User: The target is a bacterial 5-formyltetrahydrofolate cyclo-ligase: MTRVKYMQHVELMAWRKKLRGELLARRQAVPAERLHAWRIAMDRHLQCGFPGLARGVVAFCWPIRNEYDARHLIHRLRQQGAIAALPVVLAPNTPLIFREWHPRVEMALGKLDIPYPKAGAELVPNTVLLPLNGFDRQGYRLGYGGGFFDRTLESLRDAKPLVIGVGYELGAIPTIHPQPWDRPMDYVVTERGVYRRDDGKLEYLGVPGNAKGSSLSSPVCYADEIAPGYFGEDPQNPRD

The starting design is a 66-residue minibinder: VDPEEELSLLLAYSDLRSRGLSAAEAERRVYAKAVPSIRRTFDEVQARARRRGISLQDQLERVLRR

The predicted pose of the binder on its target:
């Protein structure tokens, strides 16, 4: 790395850290009743806009710090035949793996007291629901800065999972200044509705189930064309 | 009783129990953080559990069977 590129990288990381702090503060200020209403709206947008979720392996994240709580949607999808998965950290700076989740699996606590499945089959997801601290007009996500999901999406590139960012309109920003290692999302779902990434830009498609929303459900119908259940070995060394 | 609200209670309760809280402490925290409509559902579920002679957790878990 040249001195100029190193300084530009340091400045970008500092800028992202400051922006991340501001967006987290906005999200933490949202009243619980509003978060509840936003969750109900987003559950509907996902269920109506992506009917193929019910026929595949859906990876989600345990909600933290007022993130969208996918667990209600996941419960309904599982009743319809979907398989749910949660990420598991095996080691620093490595891709996440995904283990099956249902309400009765034995859970352990990871770092930051985030629950994860203690054991179970490793799955290759058809769809990944990614929580957002922020998202930009080009469909890039502002995460927590660890790079785990960018590495994980790169490791899954041959499986080509559908990547849906889930977050709130208050996290919409003009740009994160995307870098070569940043991976874009295919869709973003907020309490407002559904966005699709086309030609490097997010396009708002509206609320699913209206006349505007009926056309966007077609791409998700390919979930049944992705092999269900790609089973691997259990991780032998959960992260401390 | 609204099944969506019952599921919300179960998920909140189960999360606290998975973190090591006792049944009593998990119940108190779920109730304290709930909005008024969820508190009404909590009270109704608890009353049903008492009439059936089962725990609040057992009553809530019935939502998983539907």
């Amino acid at each position: 790395m040249t001195r100029v590129k190193y300084m530009q990288h340091v400045e970008l990381m500092a800028w992202r850290k400051k922006l991340r702090g501001e967006l987290l503060a906005r999200r933490q200020a949202v009243p619980a009743e509003r978060l509840h209403a936003w969750r109900i709206a987003m559950d509907r947008h996902l269920q109506c806009g992506f009917p193929g979720l019910a026929r595949g392996v859906v990876a989600f994240c345990w909600p933290i710090r007022n993130e969208y709580d996918a667990r209600h949607l996941i419960h309904r999808l599982r009743q319809q035949g979907a398989i749910a998965a949660l990420p598991v950290v095996l080691a620093p700076n490595t891709p996440l793996i995904f283990r099956e989740w249902h309400p009765r699996v034995e859970m352990a606590l990871g770092k930051l007291d985030i629950p994860y499945p203690k054991a179970g089959a490793e799955l290759v997801p058809n769809t990944v629901l990614l929580p957002l601290n922020g998202f930009d007009r080009q469909g890039y996500r502002l995460g927590y800065g660890g790079g785990f999901f960018d590495r994980t999406l790169e490791s899954l590139r041959d499986a080509k999972p559908l990547v849906i960012g889930v977050g709130y309109e208050l996290g919409a920003i003009p740009t994160i200044h995307p870098q070569p290692w940043d991976r874009p999302m295919d869709y973003v779902v907020t309490e407002r509705g559904v966005y699709r990434r086309d030609d490097g830009k997010l396009e708002y498609l509206g609320v699913p189930g209206n006349a505007k929303g009926s056309s966007l459900s077609s791409p998700v119908c390919y979930a049944d064309e992705i092999a269900p259940g790609y089973f691997g070995e259990d991780p032998q060394n959960p992260r401390d | 009783v609204d099944p969506e609200e019952e599921l919300s209670l179960l998920l909140a309760y189960s999360d606290l129990r998975s973190r090591g809280l006792s049944a009593a402490e998990a119940e108190r925290r779920v109730y304290a953080k709930a909005v008024p409509s969820i508190r009404r559902t909590f009270d109704e579920v608890q009353a049903r559990a008492r009439r059936r002679g089962i725990s609040l957790q057992d009553q809530l878990e019935r939502v998983l069977r539907r």

How does it sit on the target?

Reply: The predictions give this helical binder no reliable placement. All the structures and binding outcomes discussed here come from computation, and none from measurement.

User: What does changing binder serine 8 to aspartate do?

Reply: Ser8, in the first helix, has no contacts that can be assigned. The design underperforms the start in silico. It also lacks a dependable pose, so contacts cannot explain the drop.

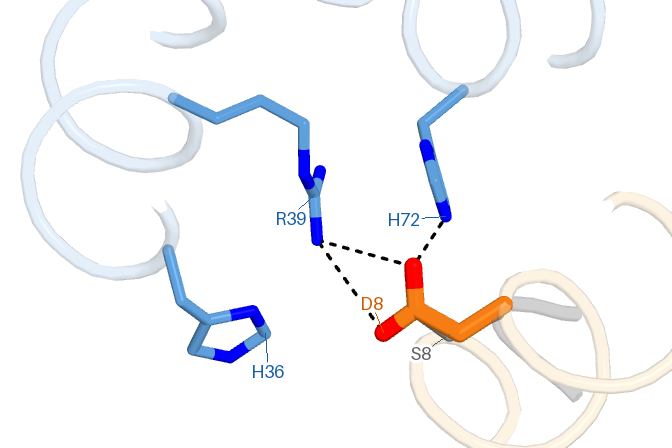
Serine 8 to aspartate, with the old side chain gray, the new one orange, and target His36, Arg39 and His72 blue. These views use one predicted model apiece and draw its polar contacts as dashes; only those that persist from model to model count as bonds in the text.

User: And aspartate 15 to methionine?

Reply: Asp15 lies further along that helix, its partners equally uncertain. Predicted affinity decreases, with no settled pose to suggest why. The start remains the best design so far.

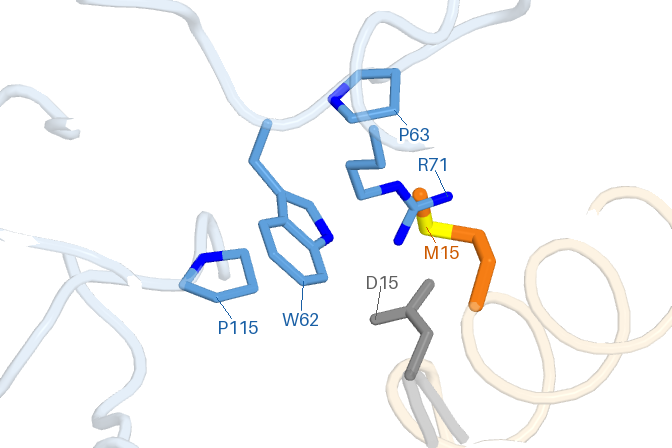
Aspartate 15 to methionine, with target Trp62, Pro63, Arg71 and Pro115.

User: What about glutamate 4 to aspartate?

Reply: Glu4 sits early in the first helix, also without defined contacts. Predicted affinity increases greatly, making this the best design so far. The binder now has a clear pose, in which Asp4 forms salt bridges with target Arg39 and Arg76 and a backbone hydrogen bond with target His72, despite the like charge of target Asp43 nearby. Aspartate is one methylene shorter, which may hold its carboxylate at a better distance from the arginines. Asp4 is carried forward.

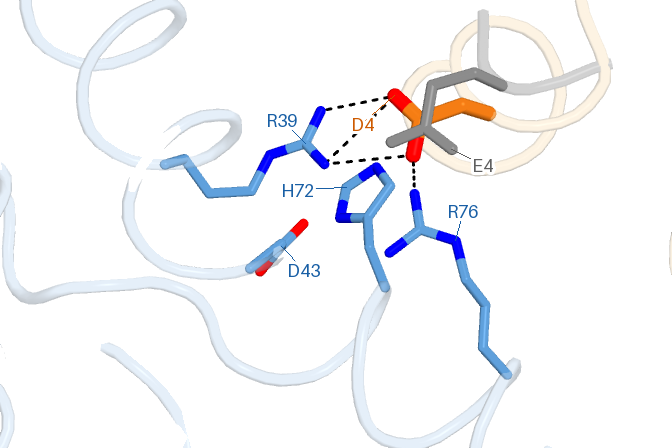
Glutamate 4 to aspartate, with target Arg39, Asp43, His72 and Arg76.

User: How about leucine 7 to isoleucine together with serine 8 to aspartate?

Reply: Leu7 rests against target His72 and His75, while Ser8 hydrogen-bonds to His72, including through the backbone. The pair underperforms badly in silico, and the pose becomes uncertain. Isoleucine's branching near the backbone or aspartate's charge could disturb the fit, but their effects cannot be separated here.

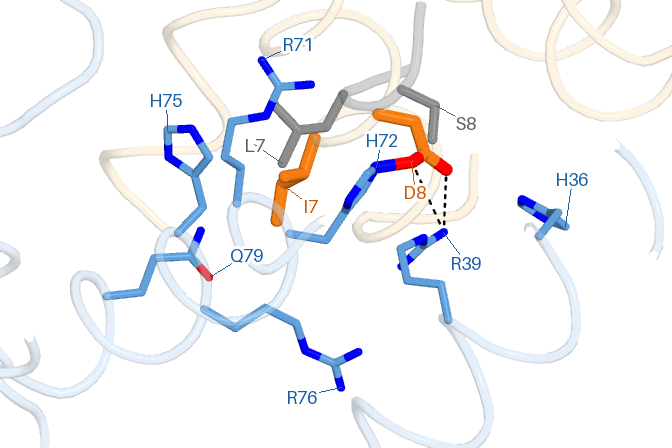
Leucine 7 to isoleucine and serine 8 to aspartate, with target residues including Arg39, His72 and His75.

User: What happens with leucine 11 to alanine?

Reply: Leu11, in the first helix, lies against target Arg71. Predicted affinity decreases sharply, and no reliable placement remains. Alanine is probably too small to cover the nonpolar stem of that arginine.

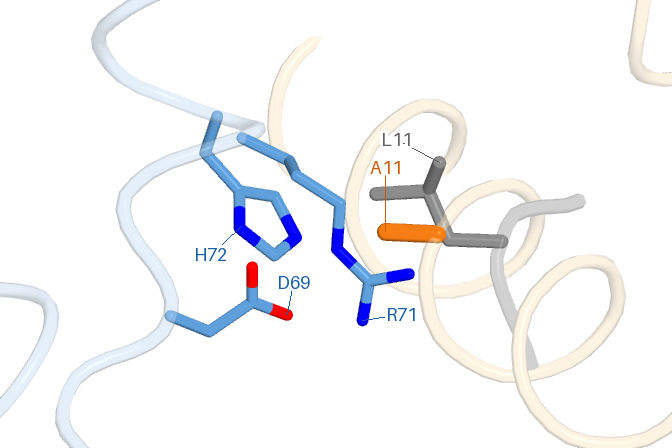
Leucine 11 to alanine, with target Asp69, Arg71 and His72.

User: And leucine 64 to glycine?

Reply: Leu64, in the fourth helix, contacts target Pro103. This design underperforms in silico. Gly64 only grazes target His75, and although binder Leu11 gains contact with target His72, binder Asp15 loses its salt bridge to target Arg71. Removing the side chain likely costs a useful nonpolar contact and may loosen the helix.

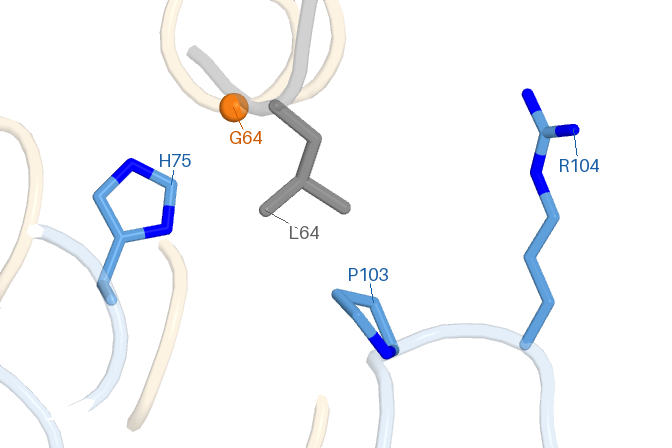
Leucine 64 to glycine, with target His75, Pro103 and Arg104.

User: What about lysine 33 to phenylalanine?

Reply: Lys33, in the second helix, just brushes target Ala32. There is a large decrease in predicted affinity, and the binder loses its defined pose. So slight an original contact does not explain this.

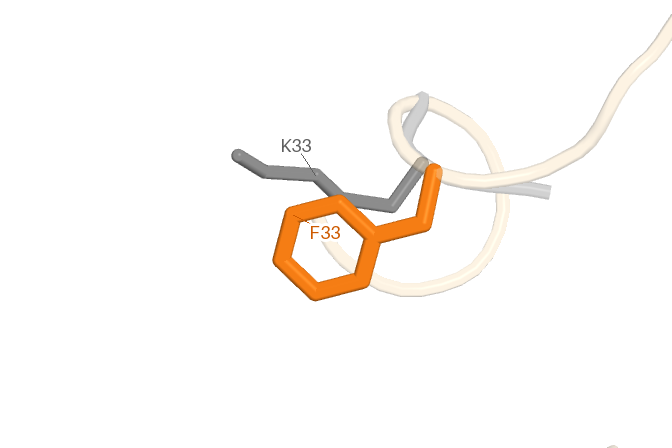
Lysine 33 to phenylalanine, laid onto the earlier design's pose, with no target residue close enough to draw.

User: How does aspartate 15 to arginine fare?

Reply: Asp15 makes a salt bridge with target Arg71. The design underperforms by a wide margin in silico and cannot be placed with confidence. Reversing the charge probably turns attraction into repulsion.

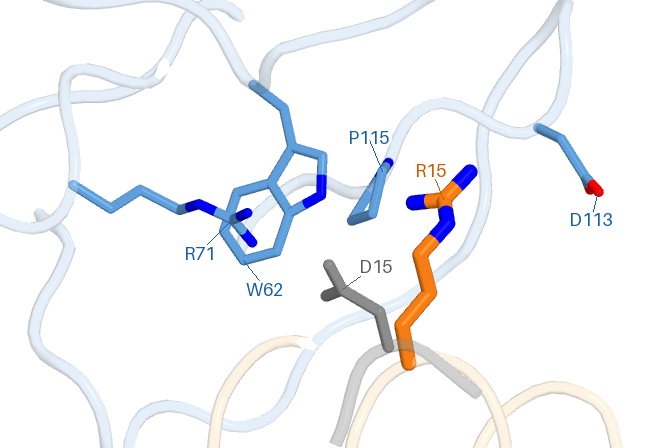
Aspartate 15 to arginine, with target Trp62, Arg71, Asp113 and Pro115.

User: And aspartate 15 to histidine with valine 35 to histidine?

Reply: Asp15 pairs with target Arg71, and Val35, in a loop, nestles against target Ala32, Glu33 and His36. Predicted affinity decreases steeply. The pose shifts, with His15 against target Trp62 and Pro115 and His35 lacking a stable partner. Binder Arg19 now meets target Leu109, binder Glu61 forms a salt bridge with target Arg104, and binder Asp4 is no longer near target Asp43. These gains apparently cannot replace the old salt bridge and loop packing, though neither substitution can be blamed alone.

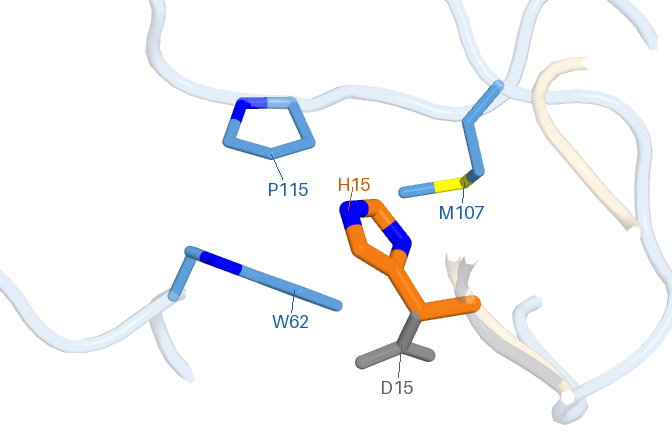
Aspartate 15 to histidine, with the old binder laid onto the new pose, beside target Trp62, Met107 and Pro115.

User: What about leucine 11 to tyrosine with leucine 64 to aspartate?

Reply: These leucines touch target Arg71 and Pro103, respectively. Predicted affinity is essentially unchanged, so the pair is not kept. Tyr11 lies against target Arg71 and His72 and hydrogen-bonds to the Arg71 backbone, while Asp64 still contacts target Pro103. Both substitutions could be neutral, or one could offset the other.

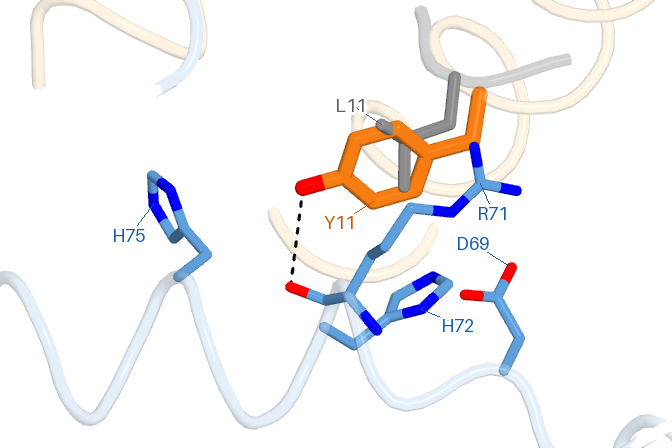
Leucine 11 to tyrosine, with target Asp69, Arg71, His72 and His75.

User: What does arginine 66 to phenylalanine do?

Reply: Arg66, at the binder's tail, lightly touches target Gln79. In silico, the design underperforms. Phe66 presses against target His75 and Gln79 and the pose shifts, so accommodating the ring may compromise the overall fit.

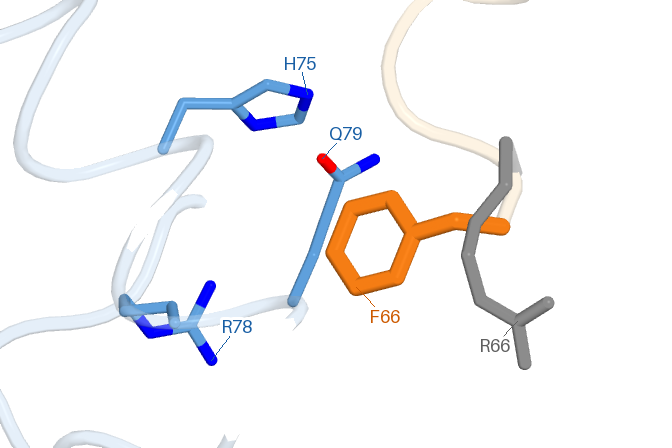
Arginine 66 to phenylalanine, with target His75, Arg78 and Gln79.

User: And serine 8 to aspartate alone, with Asp4 now in place?

Reply: Ser8 hydrogen-bonds to target His72. Predicted affinity decreases greatly, and the pose is no longer dependable. This site seems to suit a neutral hydroxyl better than a carboxylate, and the substitution could by itself account for the drop seen alongside binder Ile7.

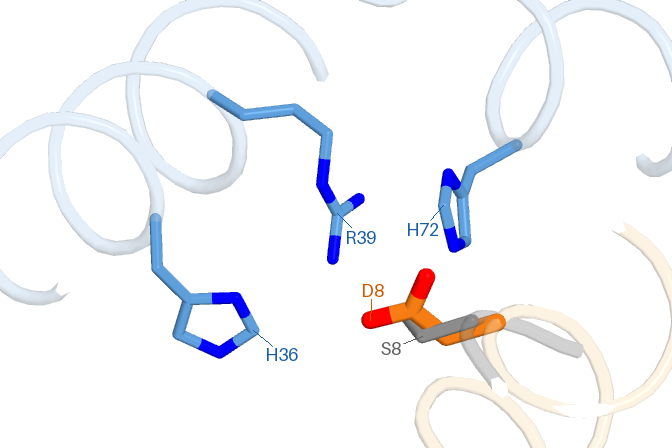
Serine 8 to aspartate, with target His36, Arg39 and His72.

User: How about glutamate 5 to aspartate with proline 36 to glutamate?

Reply: Glu5, in the first helix, has no lasting target contact, and binder Pro36, in the third, skims target Glu33. The pair outperforms the best design so far in silico, and both are carried forward. Asp5 grazes target His36, and Glu36 makes a backbone hydrogen bond with target Glu33. Replacing proline frees a backbone amide, which may help, but neither substitution is tested alone.

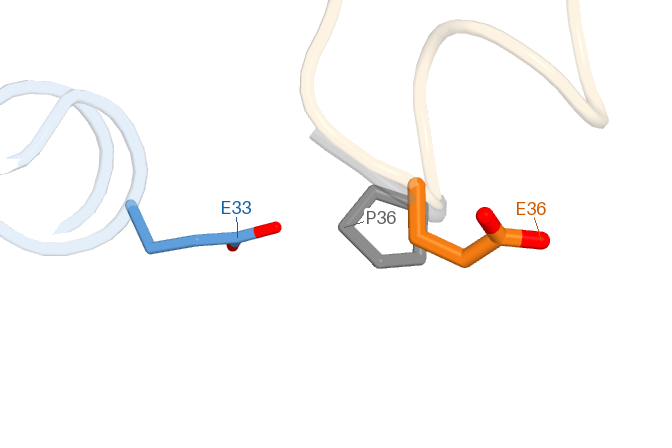
Proline 36 to glutamate, with target Glu33.

User: What about serine 8 to threonine?

Reply: Ser8 still hydrogen-bonds to target His72. Predicted affinity holds about level, so serine stays. Thr8 keeps that bond and adds a backbone one to the same histidine, while hydrogen bonds from binder Arg19 to target Asp113 and binder Glu36 to target Glu33 disappear. Retaining a small side chain with a hydroxyl probably makes the swap tolerable.

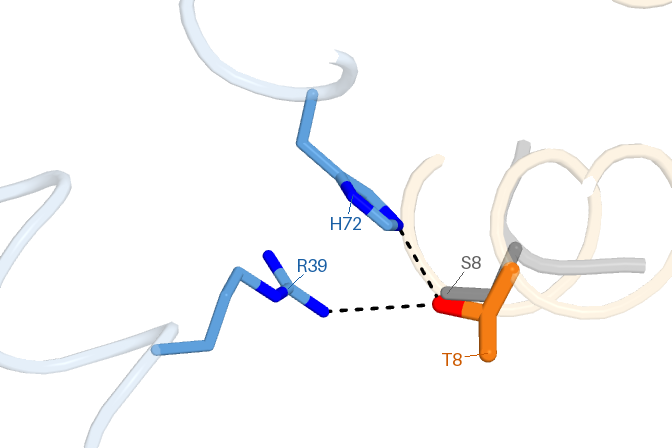
Serine 8 to threonine, with target Arg39 and His72.

User: And serine 8 to lysine?

Reply: This replaces the same partner of target His72. The design underperforms severely in silico, with no trustworthy pose. Lysine may be too long for the site, and its charge may be unwelcome near target Arg39.

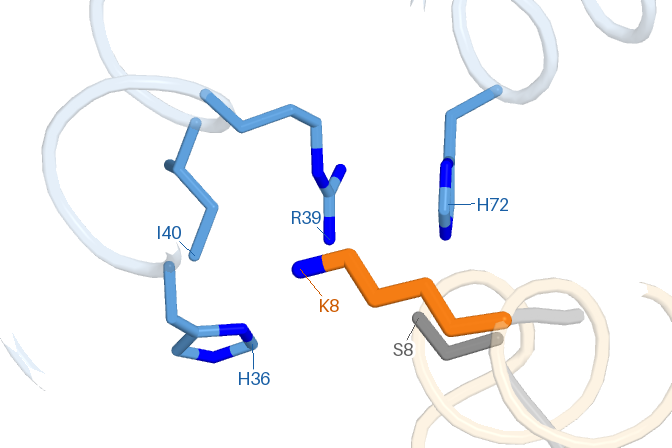
Serine 8 to lysine, laid onto the earlier design's pose, with target His36, Arg39, Ile40 and His72.

User: What does leucine 11 to tyrosine do alone?

Reply: Leu11 rests on target Arg71. Predicted affinity increases, and Tyr11 is kept. Its ring lies against target Arg71 and His72, and it hydrogen-bonds to the Arg71 backbone. That seems to outweigh losing the salt bridge from binder Asp4 to target Arg76 and the hydrogen bonds from binder Arg19 and Glu36 to target Asp113 and Glu33. Binder Asp64 may have masked this benefit earlier, although the backgrounds differ.

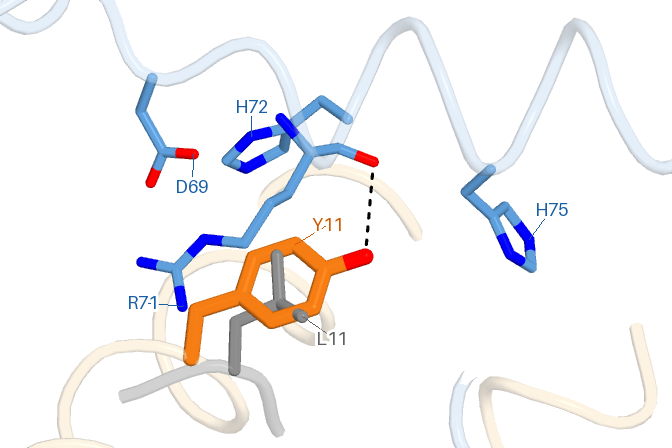
Leucine 11 to tyrosine, with target Asp69, Arg71, His72 and His75.

User: Which design is best overall?

Reply: The one carrying Asp4, Asp5, Tyr11 and Glu36 far outperforms the start in silico and has a confidently predicted interface. Its sequence is: VDPDDELSLLYAYSDLRSRGLSAAEAERRVYAKAVESIRRTFDEVQARARRRGISLQDQLERVLRR

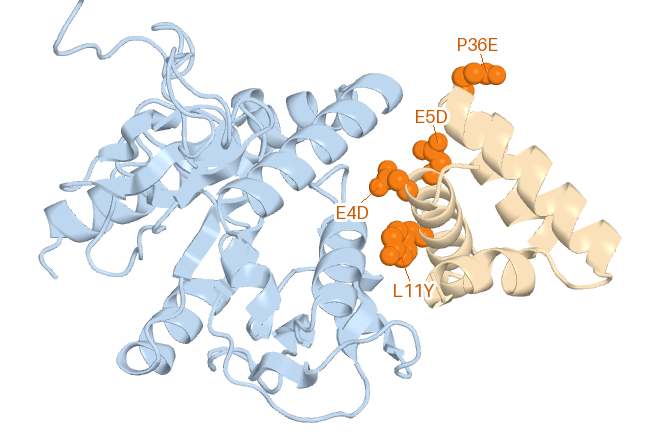
The whole final complex, with the target pale blue, the binder pale orange, and side chains that differ from the start as orange spheres.

User: What does this target want from a binder?

Reply: The predictions favor a first helix fitted against target Arg39, Arg71, His72 and His75. On the binder, that means a short acidic side chain at position 4, leucine packing at 7, and a small hydroxyl-bearing residue at 8. Position 11 does best with tyrosine, which offers both packing and a hydrogen bond, and position 15 with aspartate facing target Arg71. Nonpolar support appears to come from binder Val35 against target Ala32, Glu33 and His36, and from binder Leu64 against target Pro103.

The predictions disfavor either charge at binder position 8, replacing Asp15, shrinking position 11 to alanine or 64 to glycine, and placing phenylalanine at 33 or 66.